Side-chain replacements in a minibinder against a putative Alcanivoracaceae transcriptional regulator

The starting design was a 63-residue minibinder that lay against a largely helical surface of its target, a putative transcriptional regulator from Alcanivoracaceae. All structures and effects on binding described here are computational estimates that only experiments could confirm.

Target sequence: MPSSDTRDKIVAAALATFVEKGVASATMQAIRERAEVSNGSLFHFFANKQSLCEAVYLEGVRDYQSGLAAQLDQGGGARDVVAAVLRYHLEWTEGNRDWARFLSERGYTGWGEDLARQVEQANTALMSTVSAWVRRHVAEGTLKPVLSPEVVVATLLGPAQLLCRAWLASESAAAPTTHLRELVAVTWSALAA

Starting binder sequence: EERPGYFFYFLEWVAQRIVRRLRDGDGDAGDDASRAVLRSFLAAAAPYLSPETRERIREVLRR

A model of the two together, with the target as the first chain:
């Protein structure tokens, strides 16, 4: 049986190839060569470029969101969780530049209904985690009660996302984490009761 | 034209969720203050969202 290491090599090579050449120009042969795997191994895991591209996208979504959810579940004071979420977002982007670039571009290929459904499920699960966290800290009197979970998550992630996008677009920009302390302070001020 | 990725997809998903809440009249405590916050967020976020989502925002903010 092909190992999970083999599949991981294929996914990593596909991501690099998609970012470097674009999805339309990437070929299964180029991906196989970069991954240093046989045709048999490649096609055992992925029937075609579209299924591989969708798997790469979904795995990036799941990797990012599982780590973010873990920050929300860690316990402790609301400000500490805000700091952990922001640090995680910035560090994930810095440590996963190709993933972040790939995920920042939509429409690489026409997304199948299965991918759209799975992304919707992932987003819904993350919002449930955020909603539970918000309700708890509103009840404790630490977060503003007027803020819906949607606004809270947008406040947590929006400015961080813009900083990371600027960094991804420029080789000379300061790493997003250099702004962490200011970002935590501004974000907490916006959320705290 | 530059297109938003997953991070902006998630924010677009969030924005469209807010649009649905305002359109359907779902009561988040049902008060005008909560609706005002949601409308202000959509107005501020709109420039960073896809043209399709921006149009949906314009439609709901017209009311």

In the binder's N-terminal loop, Tyr6 lay against the target's Tyr57, Val61 and Tyr64 and hydrogen-bonded to Gln65 and the Leu103 backbone. Beside it, Phe7 touched the target's Tyr64, His89, Trp92 and Gln161, and Phe8 met Leu162 and Arg165. The binder's first helix presented Phe10 and Trp13 to the target surface around Asn123 and Met127, while its Arg17 and Arg21 formed salt bridges with the target's Glu150. Its second helix rested Val37 and Phe41 on the target's Val146, Val151 and Ala154. Each later design was compared with the baseline, the best design up to that point.

R17Y, in the first helix, was predicted to bind worse. The binder's Arg17 had packed against the target's Glu150 and paired with its charge. Tyrosine cannot form that salt bridge, a plausible cause, although the design could not be placed reliably on the target.

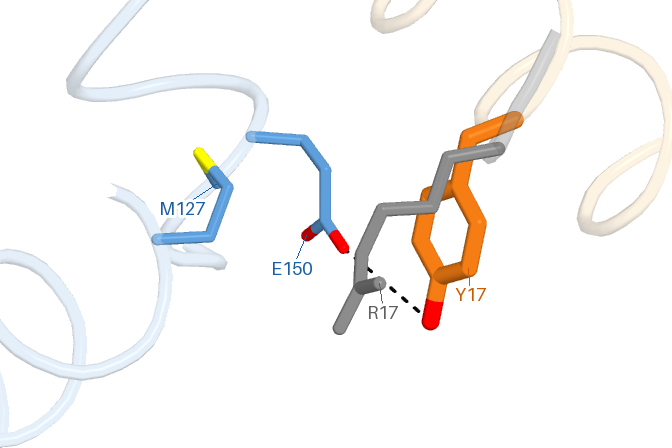
R17Y near the target's Met127 and Glu150, with the old side chain in gray, the new one in orange and target residues in blue. Throughout, dashed lines are the polar contacts of just the one model drawn; the text goes by what most predictions agree on, which may be fewer bonds.

W13V was expected to hurt. The binder's Trp13, also in the first helix, had spread across the target's Glu120, Asn123, Thr124 and Met127 and hydrogen-bonded to Glu120. Valine has neither the area nor the hydrogen-bond donor of an indole ring, and the binding position became uncertain.

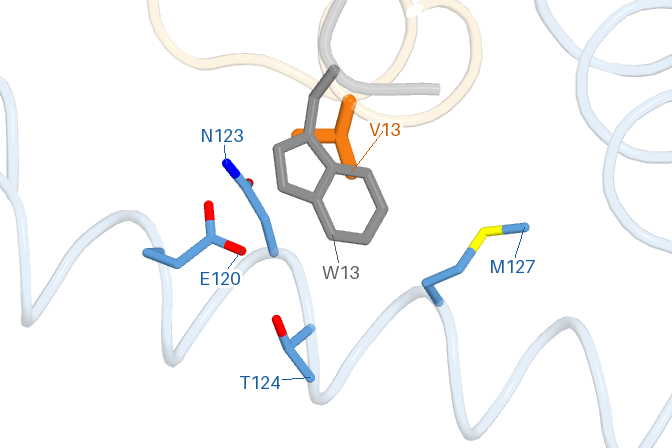
W13V with the target's Glu120, Asn123, Thr124 and Met127.

With W13H, predicted affinity decreased, and again no dependable pose emerged. Histidine retains an aromatic ring and a possible donor, but the smaller, more polar ring may not span the target surface from Glu120 to Met127.

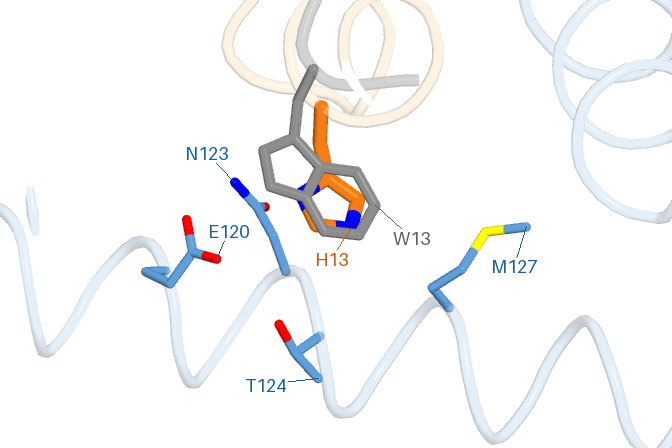
W13H beside target residues Glu120, Asn123, Thr124 and Met127.

The predicted effect of W13I was negative, with the placement likewise unresolved. Isoleucine is strongly hydrophobic, so that property alone seemed insufficient. Taken together, the replacements of Trp13 suggested a need for its broad ring, perhaps along with its hydrogen bond.

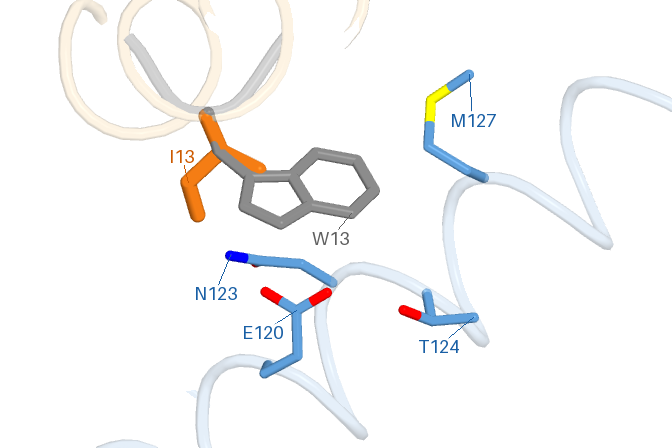
W13I laid onto the earlier design's pose, with the target's Glu120, Asn123, Thr124 and Met127.

Y6R, in the N-terminal loop, was predicted to bind better and became the baseline. Position 6 gave up the tyrosine's packing and hydrogen bonds around the target's Tyr64 and Gln65, making instead a backbone hydrogen bond to the target's Arg165. The pose shifted and the binder's aromatic residues traded places. Phe8 left Arg165 and took over Tyr64 and His89 from Phe7, while Tyr9 assumed much of the former role of Tyr6, touching Val61 and bonding to Gln65 and the Leu103 backbone. The benefit probably came from this rearrangement more than from any contact of the arginine side chain.

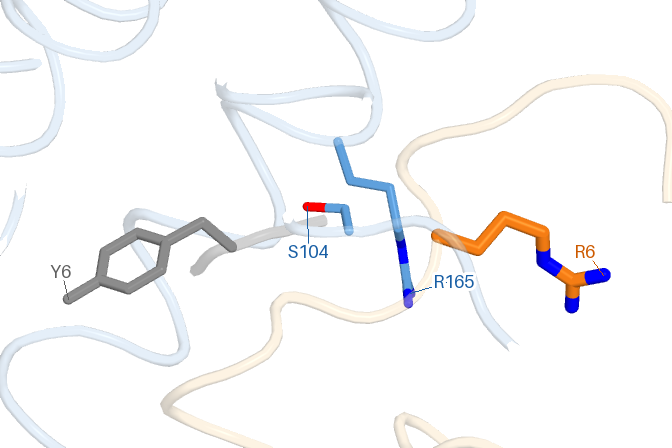
Y6R with the target's Ser104 and Arg165, the old binder laid onto the new pose.

On this baseline, F8V was predicted to be harmful. The binder's Phe8 had packed against the target's Tyr64, His89 and Gln161, whereas valine reached only Gln161. The pose moved, and the binder's Tyr9 lost Val61, Tyr64 and its bond to Gln65, though it found the target's Val119. A short side chain apparently could not hold the loop in this site.

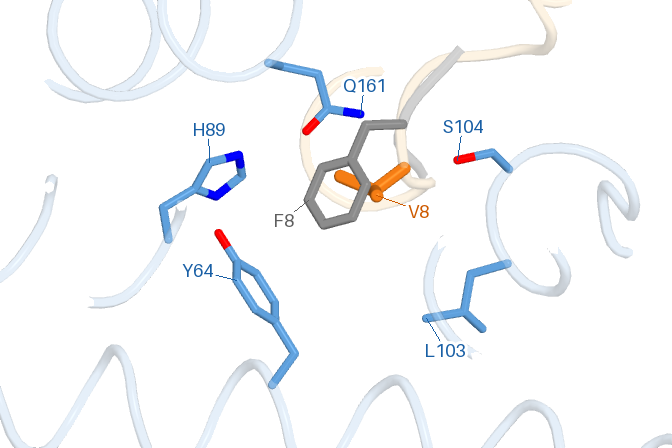
F8V among the target's Tyr64, His89, Leu103, Ser104 and Gln161.

Predicted affinity also decreased with F8Y. The tyrosine left the partners of Phe8 for the target's Ser104, the pose changed, and the binder's Tyr9 lost its backbone bond to Leu103. New contacts farther along the binder did not compensate. The added hydroxyl may have been too bulky or too polar for the space that phenylalanine occupied.

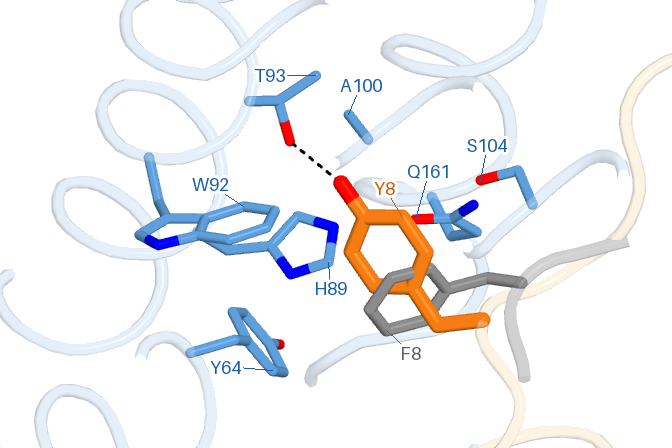
F8Y with the target's Tyr64, His89, Trp92, Thr93, Ala100, Ser104 and Gln161.

R21D, in the first helix, was expected to hurt. It exchanged a salt bridge to the target's Glu150 for a negative charge close to that same carboxylate, so repulsion was a likely contributor. The binder's Tyr9 also lost its backbone bond to Leu103, and Arg17 came away from the target's Met127.

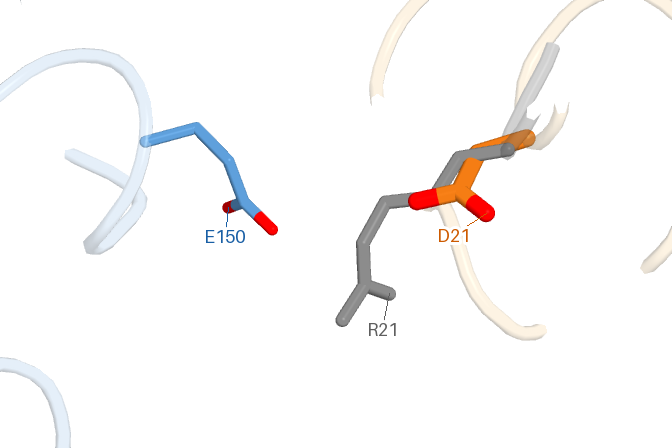
R21D next to the target's Glu150.

Y9L was predicted to bind far worse. Early in the first helix, the binder's Tyr9 had packed on the target's Val61, Tyr64 and Leu103 and made the bonds to Gln65 and the Leu103 backbone. Leucine kept none of these and touched only the target's Tyr57. The ring and its hydroxyl probably worked together to seat this end of the helix.

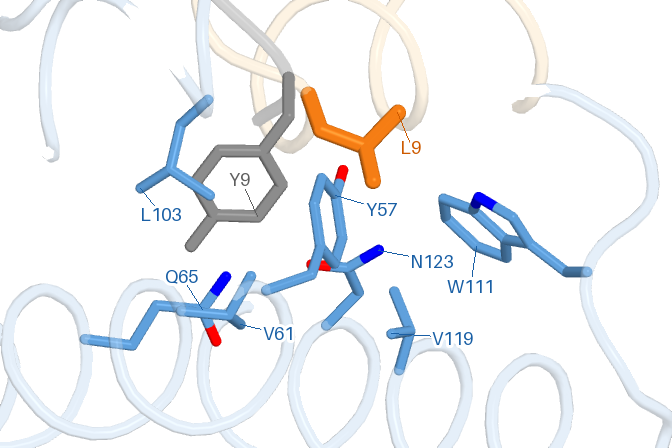
Y9L amid the target's Tyr57, Val61, Gln65, Leu103, Trp111, Val119 and Asn123.

For F10Y, the predicted effect was strongly negative. The binder's Phe10 had sat against the target's Asn123, Leu126, Val153 and Leu157, a mostly nonpolar patch. Burying a hydroxyl there could be costly, but this remained an inference because the model gave no trustworthy arrangement of the complex.

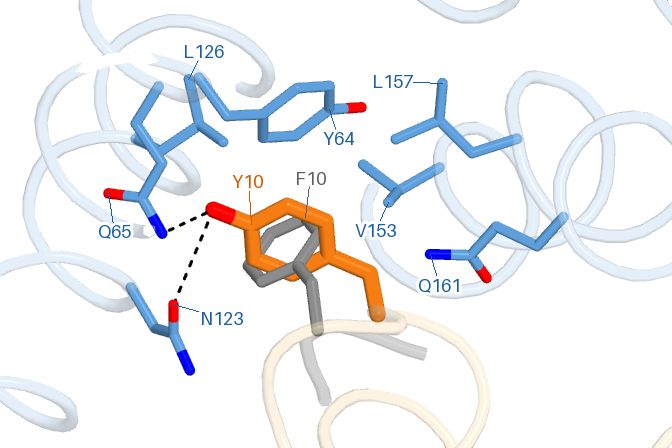
F10Y with the target's Tyr64, Gln65, Asn123, Leu126, Val153, Leu157 and Gln161.

L38G, in the second helix, was predicted to bind far better and was carried forward with Y6R as the baseline. The binder's Leu38 had only grazed the target's Ser148 and Val151, and glycine merely brushed Val151. Elsewhere, the binder's Phe8 gained the target's Trp92, Val14 gained Val153 and Ile18 gained Val151, while Tyr9 lost Tyr64 and Arg17 lost Met127. Glycine usually destabilizes helices, but removing a bulky side chain that contributed little may have let the binder settle more snugly. The contacts at position 38 did not themselves explain so large a change.

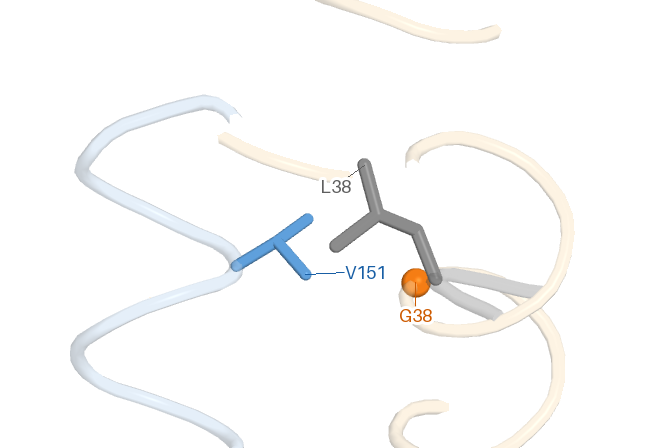
L38G near the target's Val151, the old binder laid onto the new pose.

F7S was predicted to be harmful. The binder's Phe7, by now packed against the target's Gln161, Leu162 and Arg165, gave way to a serine that made only a backbone-to-backbone hydrogen bond with the target's Ser104. The neighboring Phe8 also lost Tyr64, Trp92 and Leu103, suggesting that the ring at position 7 both covered the target and helped position the loop.

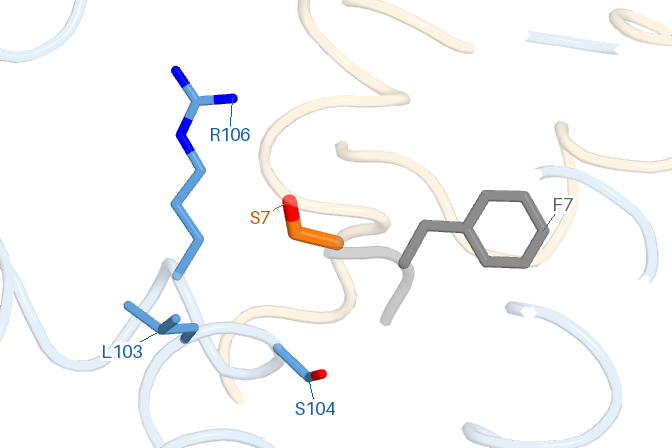
F7S with the target's Leu103, Ser104 and Arg106, the old binder laid onto the new pose.

F8L was predicted to be harmless, with no clear gain, and was not retained. Leucine kept the target's Tyr64 and Leu103 but gave up His89 and Trp92, while the binder's Ser50 picked up the target's Arg106. Given the results for valine and tyrosine on the earlier baseline, position 8 seemed to need a nonpolar side chain of sufficient reach, though not necessarily a ring.

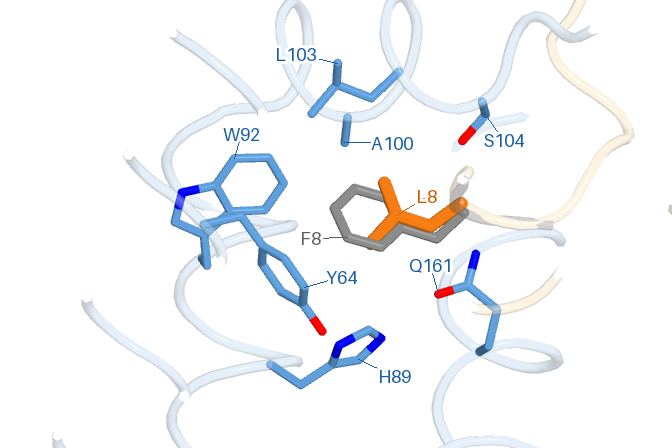
F8L among the target's Tyr64, His89, Trp92, Ala100, Leu103, Ser104 and Gln161.

With F41Y, in the second helix, predicted affinity decreased. Both rings packed on the target's Ala154, but the binder's Phe7 lost Arg165 and its Ile18 lost Val151. The hydroxyl found no hydrogen-bond partner on the target and may have nudged the binder out of position, although the unchanged local contact left the cause unclear.

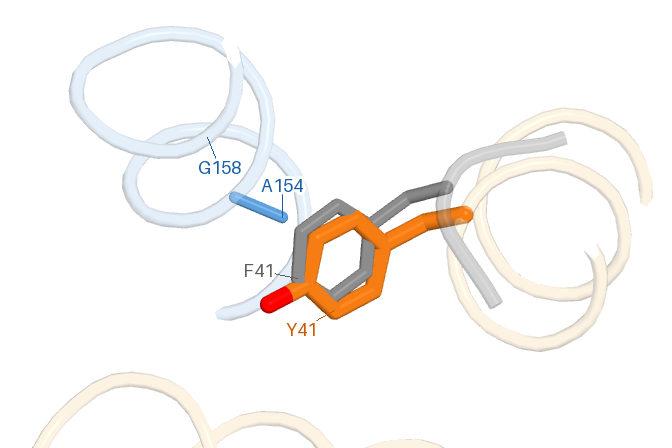
F41Y beside the target's Ala154 and Gly158.

D32A left predicted affinity essentially unchanged, and the baseline stood. Neither aspartate nor alanine at this position in the binder's second helix made a lasting contact with the target, consistent with a site outside the interface.

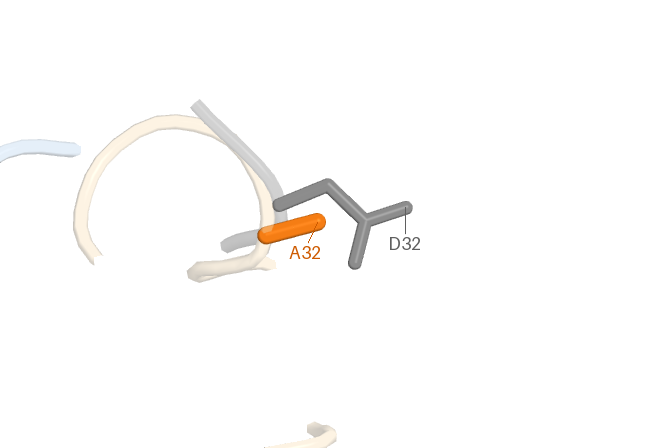
D32A, with no target residue close enough to be drawn.

The predicted effect of D31M was neutral, and it was not kept. In the loop before the binder's second helix, Asp31 had touched the target's Val146, whereas methionine touched Ser148, and the binder's Arg21 regained packing against Glu150. This looked like an even exchange at the rim of the interface.

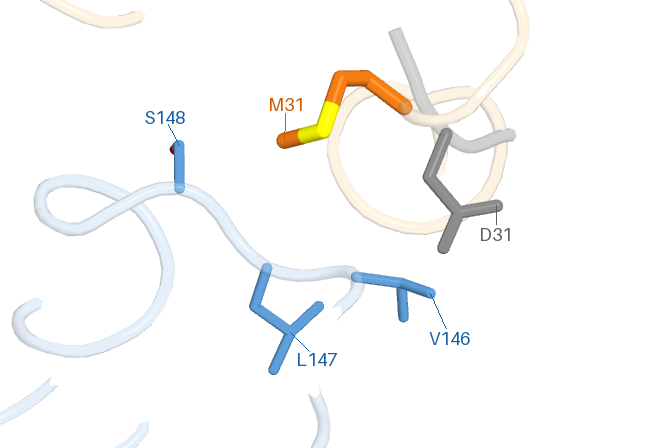
D31M with the target's Val146, Leu147 and Ser148.

The best design overall was Y6R+L38G, which was predicted to bind far better than the starting design and had a confidently modelled interface.

Final binder sequence: EERPGRFFYFLEWVAQRIVRRLRDGDGDAGDDASRAVGRSFLAAAAPYLSPETRERIREVLRR

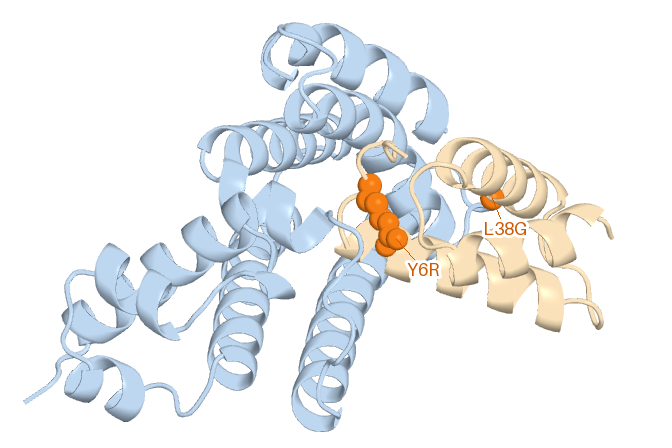
The whole final complex, with the target in pale blue, the binder in pale orange and the side chains that differ from the start as orange spheres.

For this target, the predictions favored a run of large, mostly aromatic side chains at binder positions 7 to 10. Phe7 covered the target's Gln161, Leu162 and Arg165, position 8 needed phenylalanine or leucine against Tyr64 and Leu103, Tyr9 combined packing with a hydrogen bond to Gln65, and Phe10 met Leu126 and Val153. They also favored the binder's Trp13 across the target's Glu120 to Met127, Arg17 paired with Glu150, and Phe41 over Ala154. Glycine was preferred to leucine at binder position 38, and positions 31 and 32 tolerated the replacements tried. Arginine was preferred to tyrosine at position 6, probably for the rearrangement it allowed, since it ended up near the like-charged Arg106 of the target. The predictions argued against adding a hydroxyl at binder positions 8, 10 or 41, shrinking positions 7, 9 or 13, cutting position 8 down to valine, and placing an acidic side chain beside the target's Glu150.